Engineer: The target is protein-L-isoaspartate O-methyltransferase, and the site mixes charged side chains and polar backbone with patches of hydrocarbon. How does a minibinder cover the greasy parts without stranding polar groups away from water?

The target sequence is MEDSYLHKGLRRKLIKILRDKGIQDELVLQAIDRVPRHIFLDNAFLEHAYQDKAFPIGDGQTISQPYTVASQTSLLKLSPGMKVLEIGTGSGYQCSVLLEMGVNVFTIEYHKSLFEKSKKMLQSLGYKAQFFCGDGSEGLARFGPYDRILATAGAPYVPQKLLEQLKVGGILVIPVGDQKTQKMLRLTKVTEKEITQEECGDFRFVPLVGKDGWNAKTNKL

The starting binder is MWEVTIITKKGRKYRFRLTDEELKQFLRSFPFDSKKGKGKSKKLSELSRLMKDFKALTIREIR

In silico complex, binder last:
């Protein structure tokens, strides 16, 4: 699938919409402008690819709204060369935006089918990340600690293993709440002995499944 | 031992001292409280109430 001049034009219009909605991080906006979002969508949604909306991608999962992606990426305060853990690879769209920010991405996906699809998709686009399939609620300690950790699925609480896997000065961005709405939290490891936590607004995400997340059977209402 | 400082959206500041176990229980209940009042101390119940209107918090290990 190509990234035509028409797609690029629609994507620039999306960038203007995100800026008008209050996204001020121009490096994040430039990263979003470089990622061909339409390639990540099901054929049924291609005509709507650059609307500021979330869309289904299979397995009960969604590709996040561009505003949500821009907001989360901005909250991370990324710099090139940072080591970043993404929990919930999903379609791979958020991962691609992180990669366009010049960071080194480790990404973990609970659902094997999404893991295989997103890995193949990003590799076909020439993106290089380290892909894992498993319980992301426990992080990925083998390759830690990380400069930044991002969760793209809603957790019932902040998993302690994610905080343990942050470097001092590191930032975790994670939506936490019930199954209807979550608060976006930004946690900073100020020292080995001090963590700050900020509430950054209300959002809706698919559930983070795992030992320190939702149980797919017992947590469904 | 942990010191938890909460700043509410109205700007009021509250401070609590928690054991390791109390901190673990607090973090697993926030913001989703599975059972109200059951098995919680009065300290943890008060902390949970304040978190309904929190803007920021600081968690710091103390001696």
């Amino acid at each position: 699938m190509e990234d035509s001049y028409l797609h690029k034009g629609l994507r620039r219009k999306l960038i203007k919409i995100l800026r008008d909605k209050g996204i001020q991080d121009e490096l994040v906006l430039q990263a979003i402008d470089r990622v061909p979002r339409h390639i990540f969508l099901d054929n049924a949604f291609l005509e709507h690819a650059y609307q500021d909306k979330a869309f289904p991608i299979g397995d009960g999962q969604t590709i996040s709204q561009p505003y949500t992606v821009a907001s989360q990426t901005s909250l991370l305060k990324l710099s090139p060369g940072m080591k970043v853990l993404e929990i919930g690879t999903g379609s791979g769209y958020q991962c691609s935006v992180l990669l366009e920010m010049g960071v080194n991405v480790f990404t973990i996906e609970y659902h094997k089918s999404l893991f295989e699809k997103s890995k193949k998709m990003l590799q076909s686009l020439g993106y290089k990340a380290q892909f894992f399939c498993g319980d992301g609620s426990e992080g990925l300690a083998r390759f830690g600690p990380y400069d930044r950790i991002l969760a793209t699925a809603g957790a019932p609480y902040v998993p302690q293993k994610l905080l343990e896997q942050l470097k001092v000065g590191g930032i975790l961005v994670i939506p936490v709440g019930d199954q209807k709405t979550q608060k976006m939290l930004r946690l900073t490891k100020v020292t080995e002995k001090e963590i700050t936590q900020e509430e950054c607004g209300d959002f809706r995400f698919v559930p983070l499944v795992g030992k320190d997340g939702w149980n797919a059977k017992t947590n469904k209402l | 031992m942990w010191e938890v400082t909460i700043i509410t959206k109205k700007g009021r500041k509250y401070r609590f001292r928690l054991t390791d176990e109390e901190l673990k229980q607090f973090l697993r209940s926030f913001p989703f409280d599975s059972k109200k009042g059951k098995g919680k101390s009065k300290k943890l119940s008060e902390l949970s109430r304040l978190m309904k209107d929190f803007k920021a918090l600081t968690i710091r290990e103390i001696r």

Analyst: Every structure and outcome here is computed, with binding judged from predicted complexes rather than measured. The starting binder has no reliable placement on the target.

Engineer: What does R60N do, in the binder's third strand?

Analyst: It is predicted to be harmful. It removes a positive charge, but neither version docks convincingly, so contacts offer no explanation.

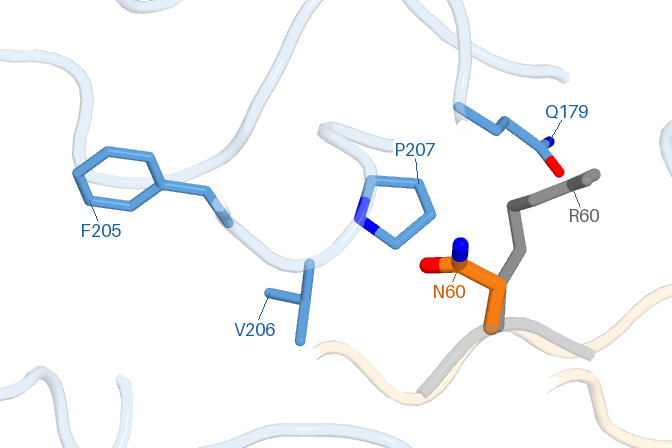
R60N near target Q179, F205, V206 and P207, with the old binder laid onto the new pose; in close-ups the old side chain is gray, the new one orange and target residues blue. The close-ups each come from a single predicted structure, whose polar contacts are dashed; a bond that most other predictions lack is treated as absent in the text.

Engineer: And L27V+F30Y+P31G+F32L, in the first helix and following loop?

Analyst: This mutant is less likely to bind, by the model. Glycine may loosen the loop, but the placement stays uncertain and no swap can be singled out.

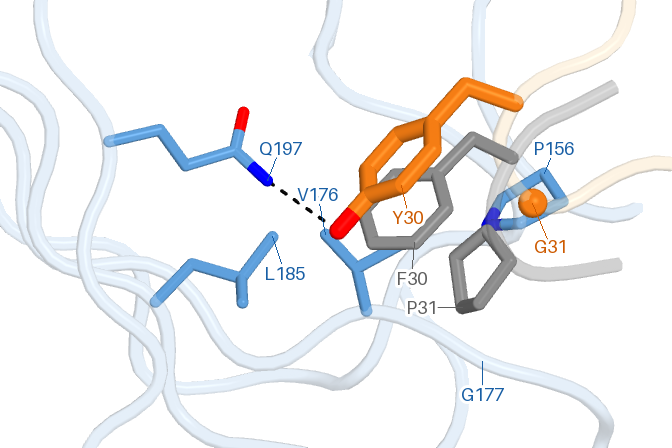
F30Y and P31G near target P156, V176, G177 and L185.

Engineer: What about P31F alone?

Analyst: The prediction is that it is harmful. An aromatic ring replaces the loop's rigid proline, again without a trustworthy pose to interpret.

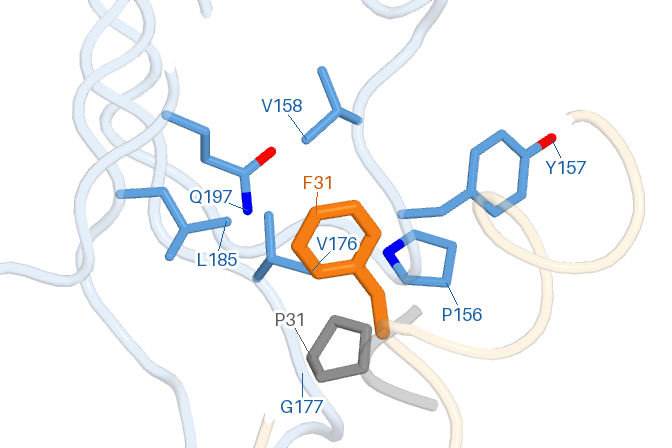
P31F near target P156, Y157, V176 and G177.

Engineer: What about T5I, in the first strand?

Analyst: It is predicted to be helpful and becomes the running best. A credible pose appears, although I5 makes no lasting contact with the target. Isoleucine suits strands and may firm up the binder's own core, but that is an inference.

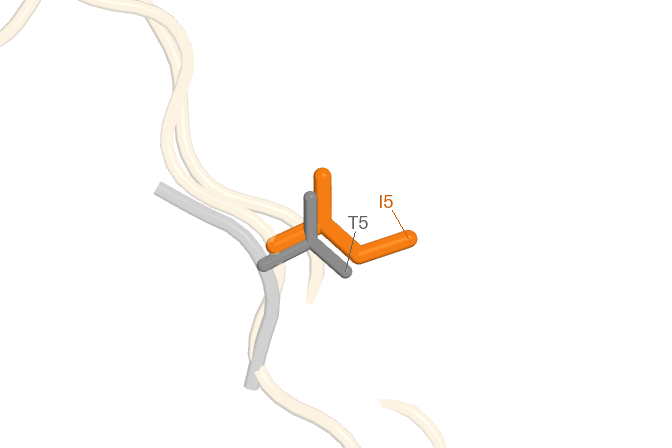
T5I, with no target residue close enough to be drawn.

Engineer: On that background, how does P31M fare?

Analyst: By the model, it is far less likely to bind. Binder P31 rests against target V176 and G177, and with methionine the pose becomes unreliable. Proline probably supplies both a compact contact and a fixed bend in the loop.

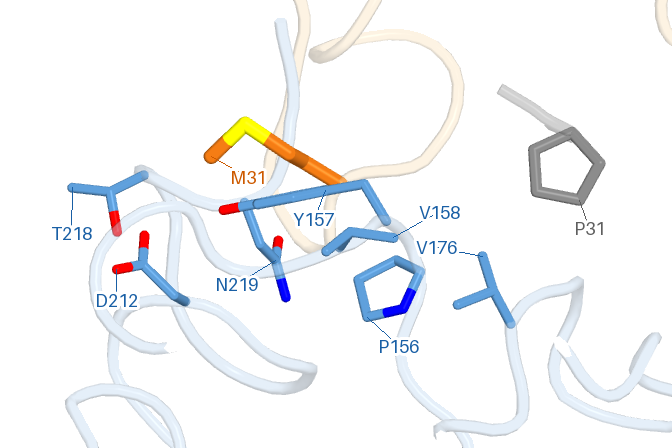
P31M laid onto the earlier design's pose, near target P156, Y157 and V176.

Engineer: And L27I+F30W+A56G+E61D?

Analyst: The combination is predicted to be very harmful. Binder L27 grazes target Y157 and Q160, and F30 lies against L185. In the third strand, A56 brushes Q197 and E61 makes a backbone hydrogen bond with K193. The mutant has no dependable pose. Bulky tryptophan or a strand-weakening glycine could be responsible, but their effects cannot be separated.

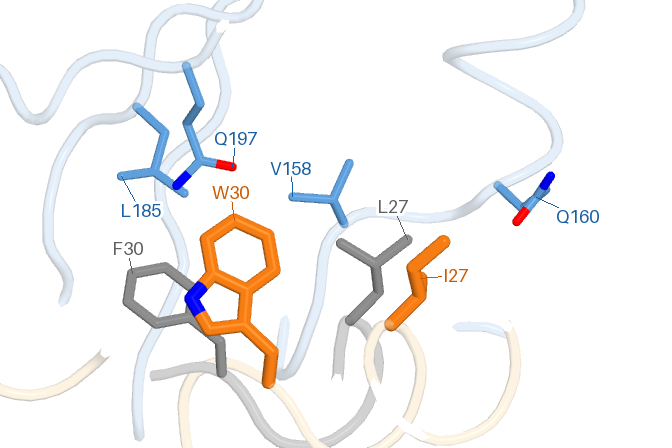
F30W and L27I near target V158, Q160, L185 and Q197.

Engineer: What about L57V+R60E, both in the third strand?

Analyst: That mutant is much less likely to bind, by the model. Binder L57 pairs its backbone with target Q197, and R60 leans on E194; after the swaps, the docking is uncertain. Glutamate beside E194 could be repelled, though the shorter valine may also matter.

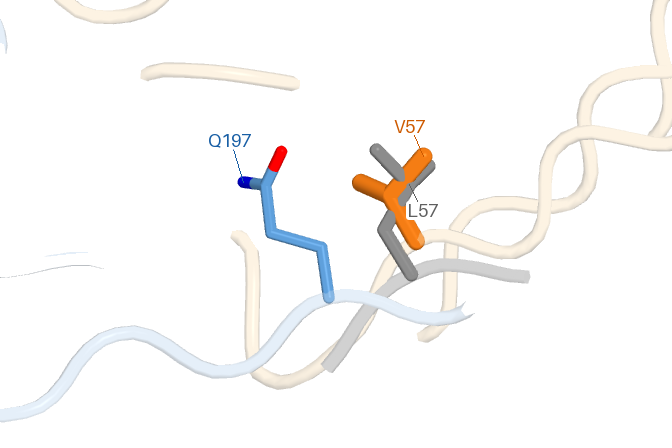
L57V beside target Q197.

Engineer: What happens with F30N, in the loop?

Analyst: It is predicted to be very helpful and becomes the running best. Phenylalanine sits against target L185, whereas asparagine nestles against P156 and hydrogen-bonds to the backbone of P156 and G177. Binder F32 also gains contact with target K183. A small amide seems to satisfy backbone groups that a hydrocarbon ring cannot.

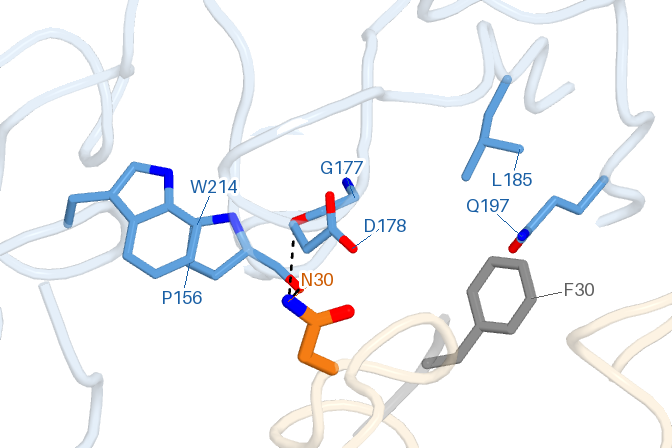
F30N among target P156, G177, D178 and L185.

Engineer: And F54H+T58I, just before and within the third strand?

Analyst: The pair is predicted to be harmless but no real gain, so it is not kept. Binder F54 spreads over target L185, Q197, E198 and E199; histidine keeps the E199 contact and hydrogen-bonds to Q197, perhaps an even trade. Position 58 touches target E194 and T196 with either side chain.

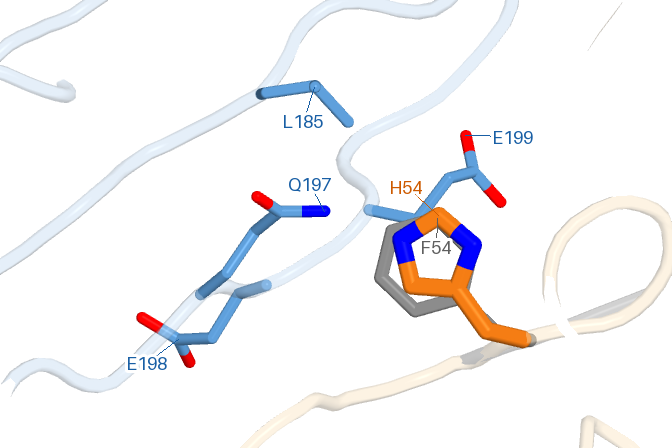
F54H near target L185, Q197, E198 and E199.

Engineer: What about L27Q+F54H?

Analyst: This mutant is more likely to bind, by the model, and becomes the running best. H54 makes the same trade as before. On the first helix, Q27 keeps leucine's contact with target Q160 and adds a hydrogen bond, amide to amide. That makes L27Q a plausible contributor, though neither swap appears alone.

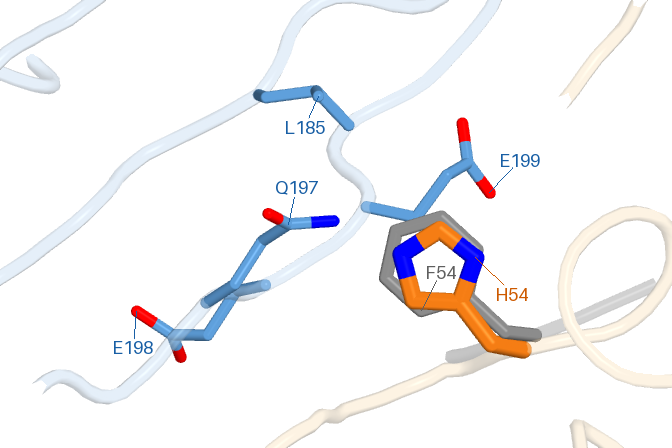
F54H beside target Q197 and E199, with L185 and E198 nearby.

Engineer: How does K36R+M51A+L57Y+E61D fare?

Analyst: It is predicted to be very harmful. Binder loop position 36 stays clear of the target, position 51 in the second helix grazes E199 instead of Q197, and D61 keeps the K193 contacts. Y57 adds hydrogen bonds to target Q197 and E199, but the pose shifts. Binder W2, K24 and Q27 find new contacts, while Q27 loses its bond to Q160. Binder K9 escapes the like charge of target K183 but loses its salt bridge with E199. The new bonds apparently fail to compensate, and no one swap can be blamed.

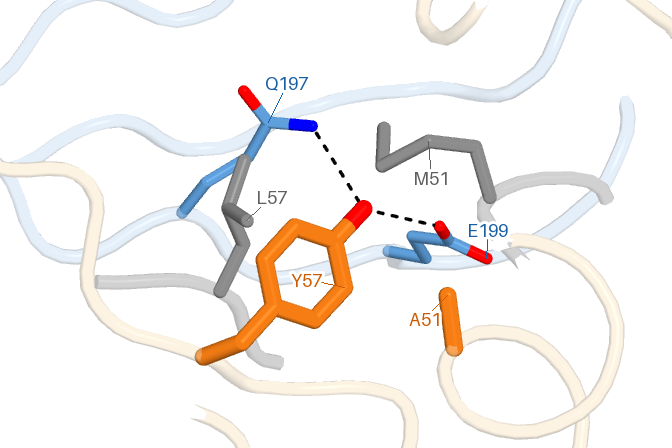
L57Y and M51A near target Q197 and E199.

Engineer: And P31K, back in the loop?

Analyst: By the model, it is far less likely to bind. Proline's contact with target V176 disappears, and lysine finds no stable partner. As with phenylalanine and methionine, losing the compact, rigid ring may be the cost.

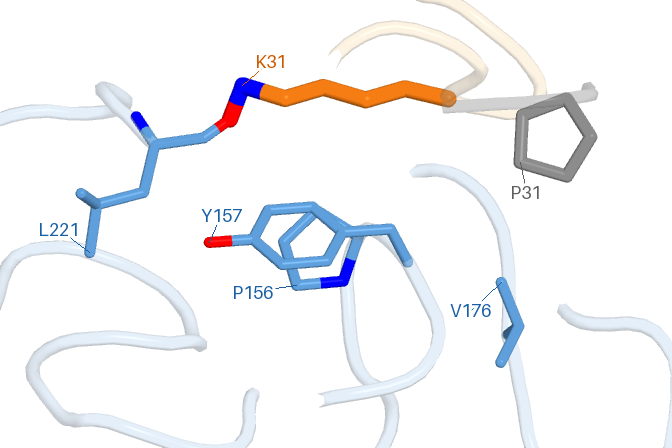
P31K near target P156, Y157, V176 and L221.

Engineer: What about K42P+T58I?

Analyst: It is predicted to be harmless, leaving the running best unchanged. Position 42, in the second helix, has no persistent target contact either way, and I58 meets target E194 and T196 as threonine does.

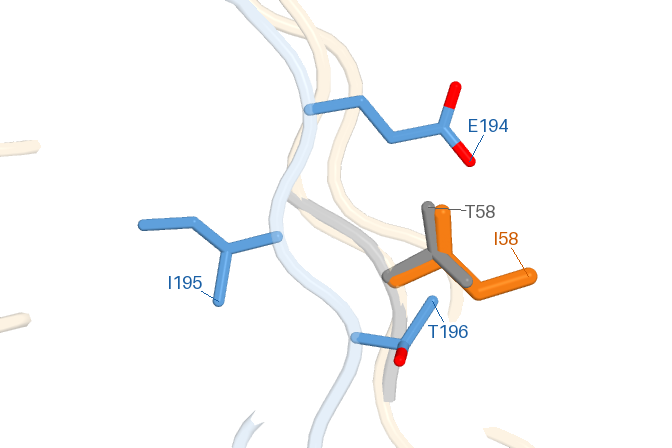
T58I beside target E194, I195 and T196.

Engineer: And E3L+S29T+L57M+T58I?

Analyst: Together they are predicted to be helpful, and all are carried forward. Position 3, in the first strand, stays off the interface. Loop residue S29 brushes target P156 and Y157, and T29 only Y157. M57 and I58 preserve their predecessors' contacts. Elsewhere, binder R60 gains a salt bridge with target E194, while F32 loses touch with G177. The bridge may explain the gain, but no individual swap earns the credit.

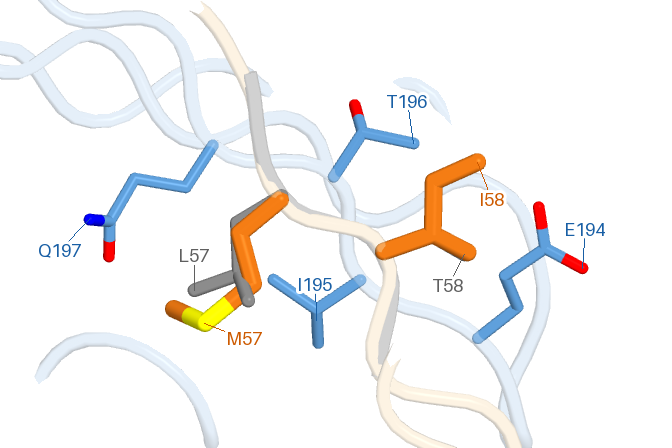
L57M and T58I along target E194, I195, T196 and Q197.

Engineer: What about R28K+F32Y+I58F+I59L?

Analyst: This mutant is much less likely to bind, by the model. On the first helix, K28 retains arginine's salt bridge with target D212 and adds contact with Y157, while L59 keeps the backbone bond to I195. However, Y32 holds V176 and K183 but loses L185, F58 holds T196 but loses E194, and the R60 salt bridge breaks. Those losses plausibly account for the decline.

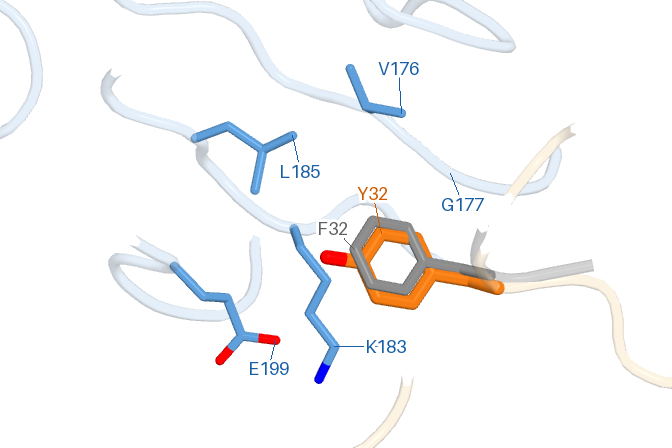
F32Y near target V176, G177, K183, L185 and E199.

Engineer: Which design comes out best overall?

Analyst: The one carrying E3L+T5I+L27Q+S29T+F30N+F54H+L57M+T58I. By the model, it is far more likely to bind than the start, with a confidently predicted interface.

Its sequence is MWLVIIITKKGRKYRFRLTDEELKQFQRTNPFDSKKGKGKSKKLSELSRLMKDHKAMIIREIR

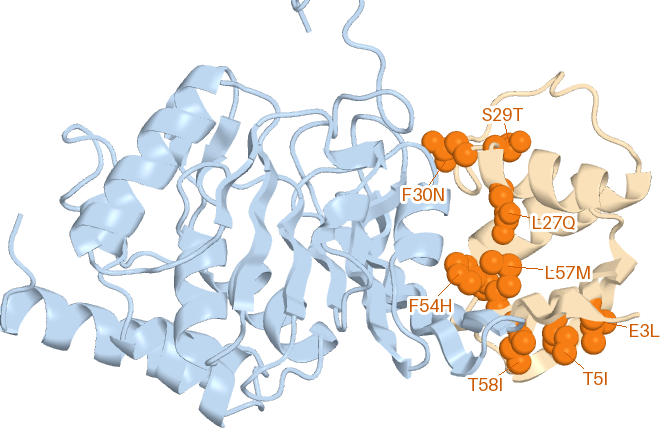
The final complex, with the target pale blue, the binder pale orange and side chains that differ from the start as orange spheres.

Engineer: So what does this target want from a binder?

Analyst: The predictions favor strand pairing beside a closely fitted loop. Binder K55, M57, I59 and E61 bond through their backbones to target E199, Q197, I195 and K193. The loop favors a small amide at 30 for the backbone of P156 and G177, proline at 31 against V176, and phenylalanine at 32 against V176, K183 and L185. Away from the interface, isoleucine is favored at 5.

Around the edges, positive binder residues K9, R28 and R60 meet target E199, D212 and E194. Polar H54 bonds to Q197, and Q27 rests on Q160, though without a hydrogen bond in the final design.

The predictions argue against replacing P31 or putting an aromatic ring at 30. More tentatively, since these swaps come in groups, they disfavor an acid at 60 and aromatic side chains at 57 or 58.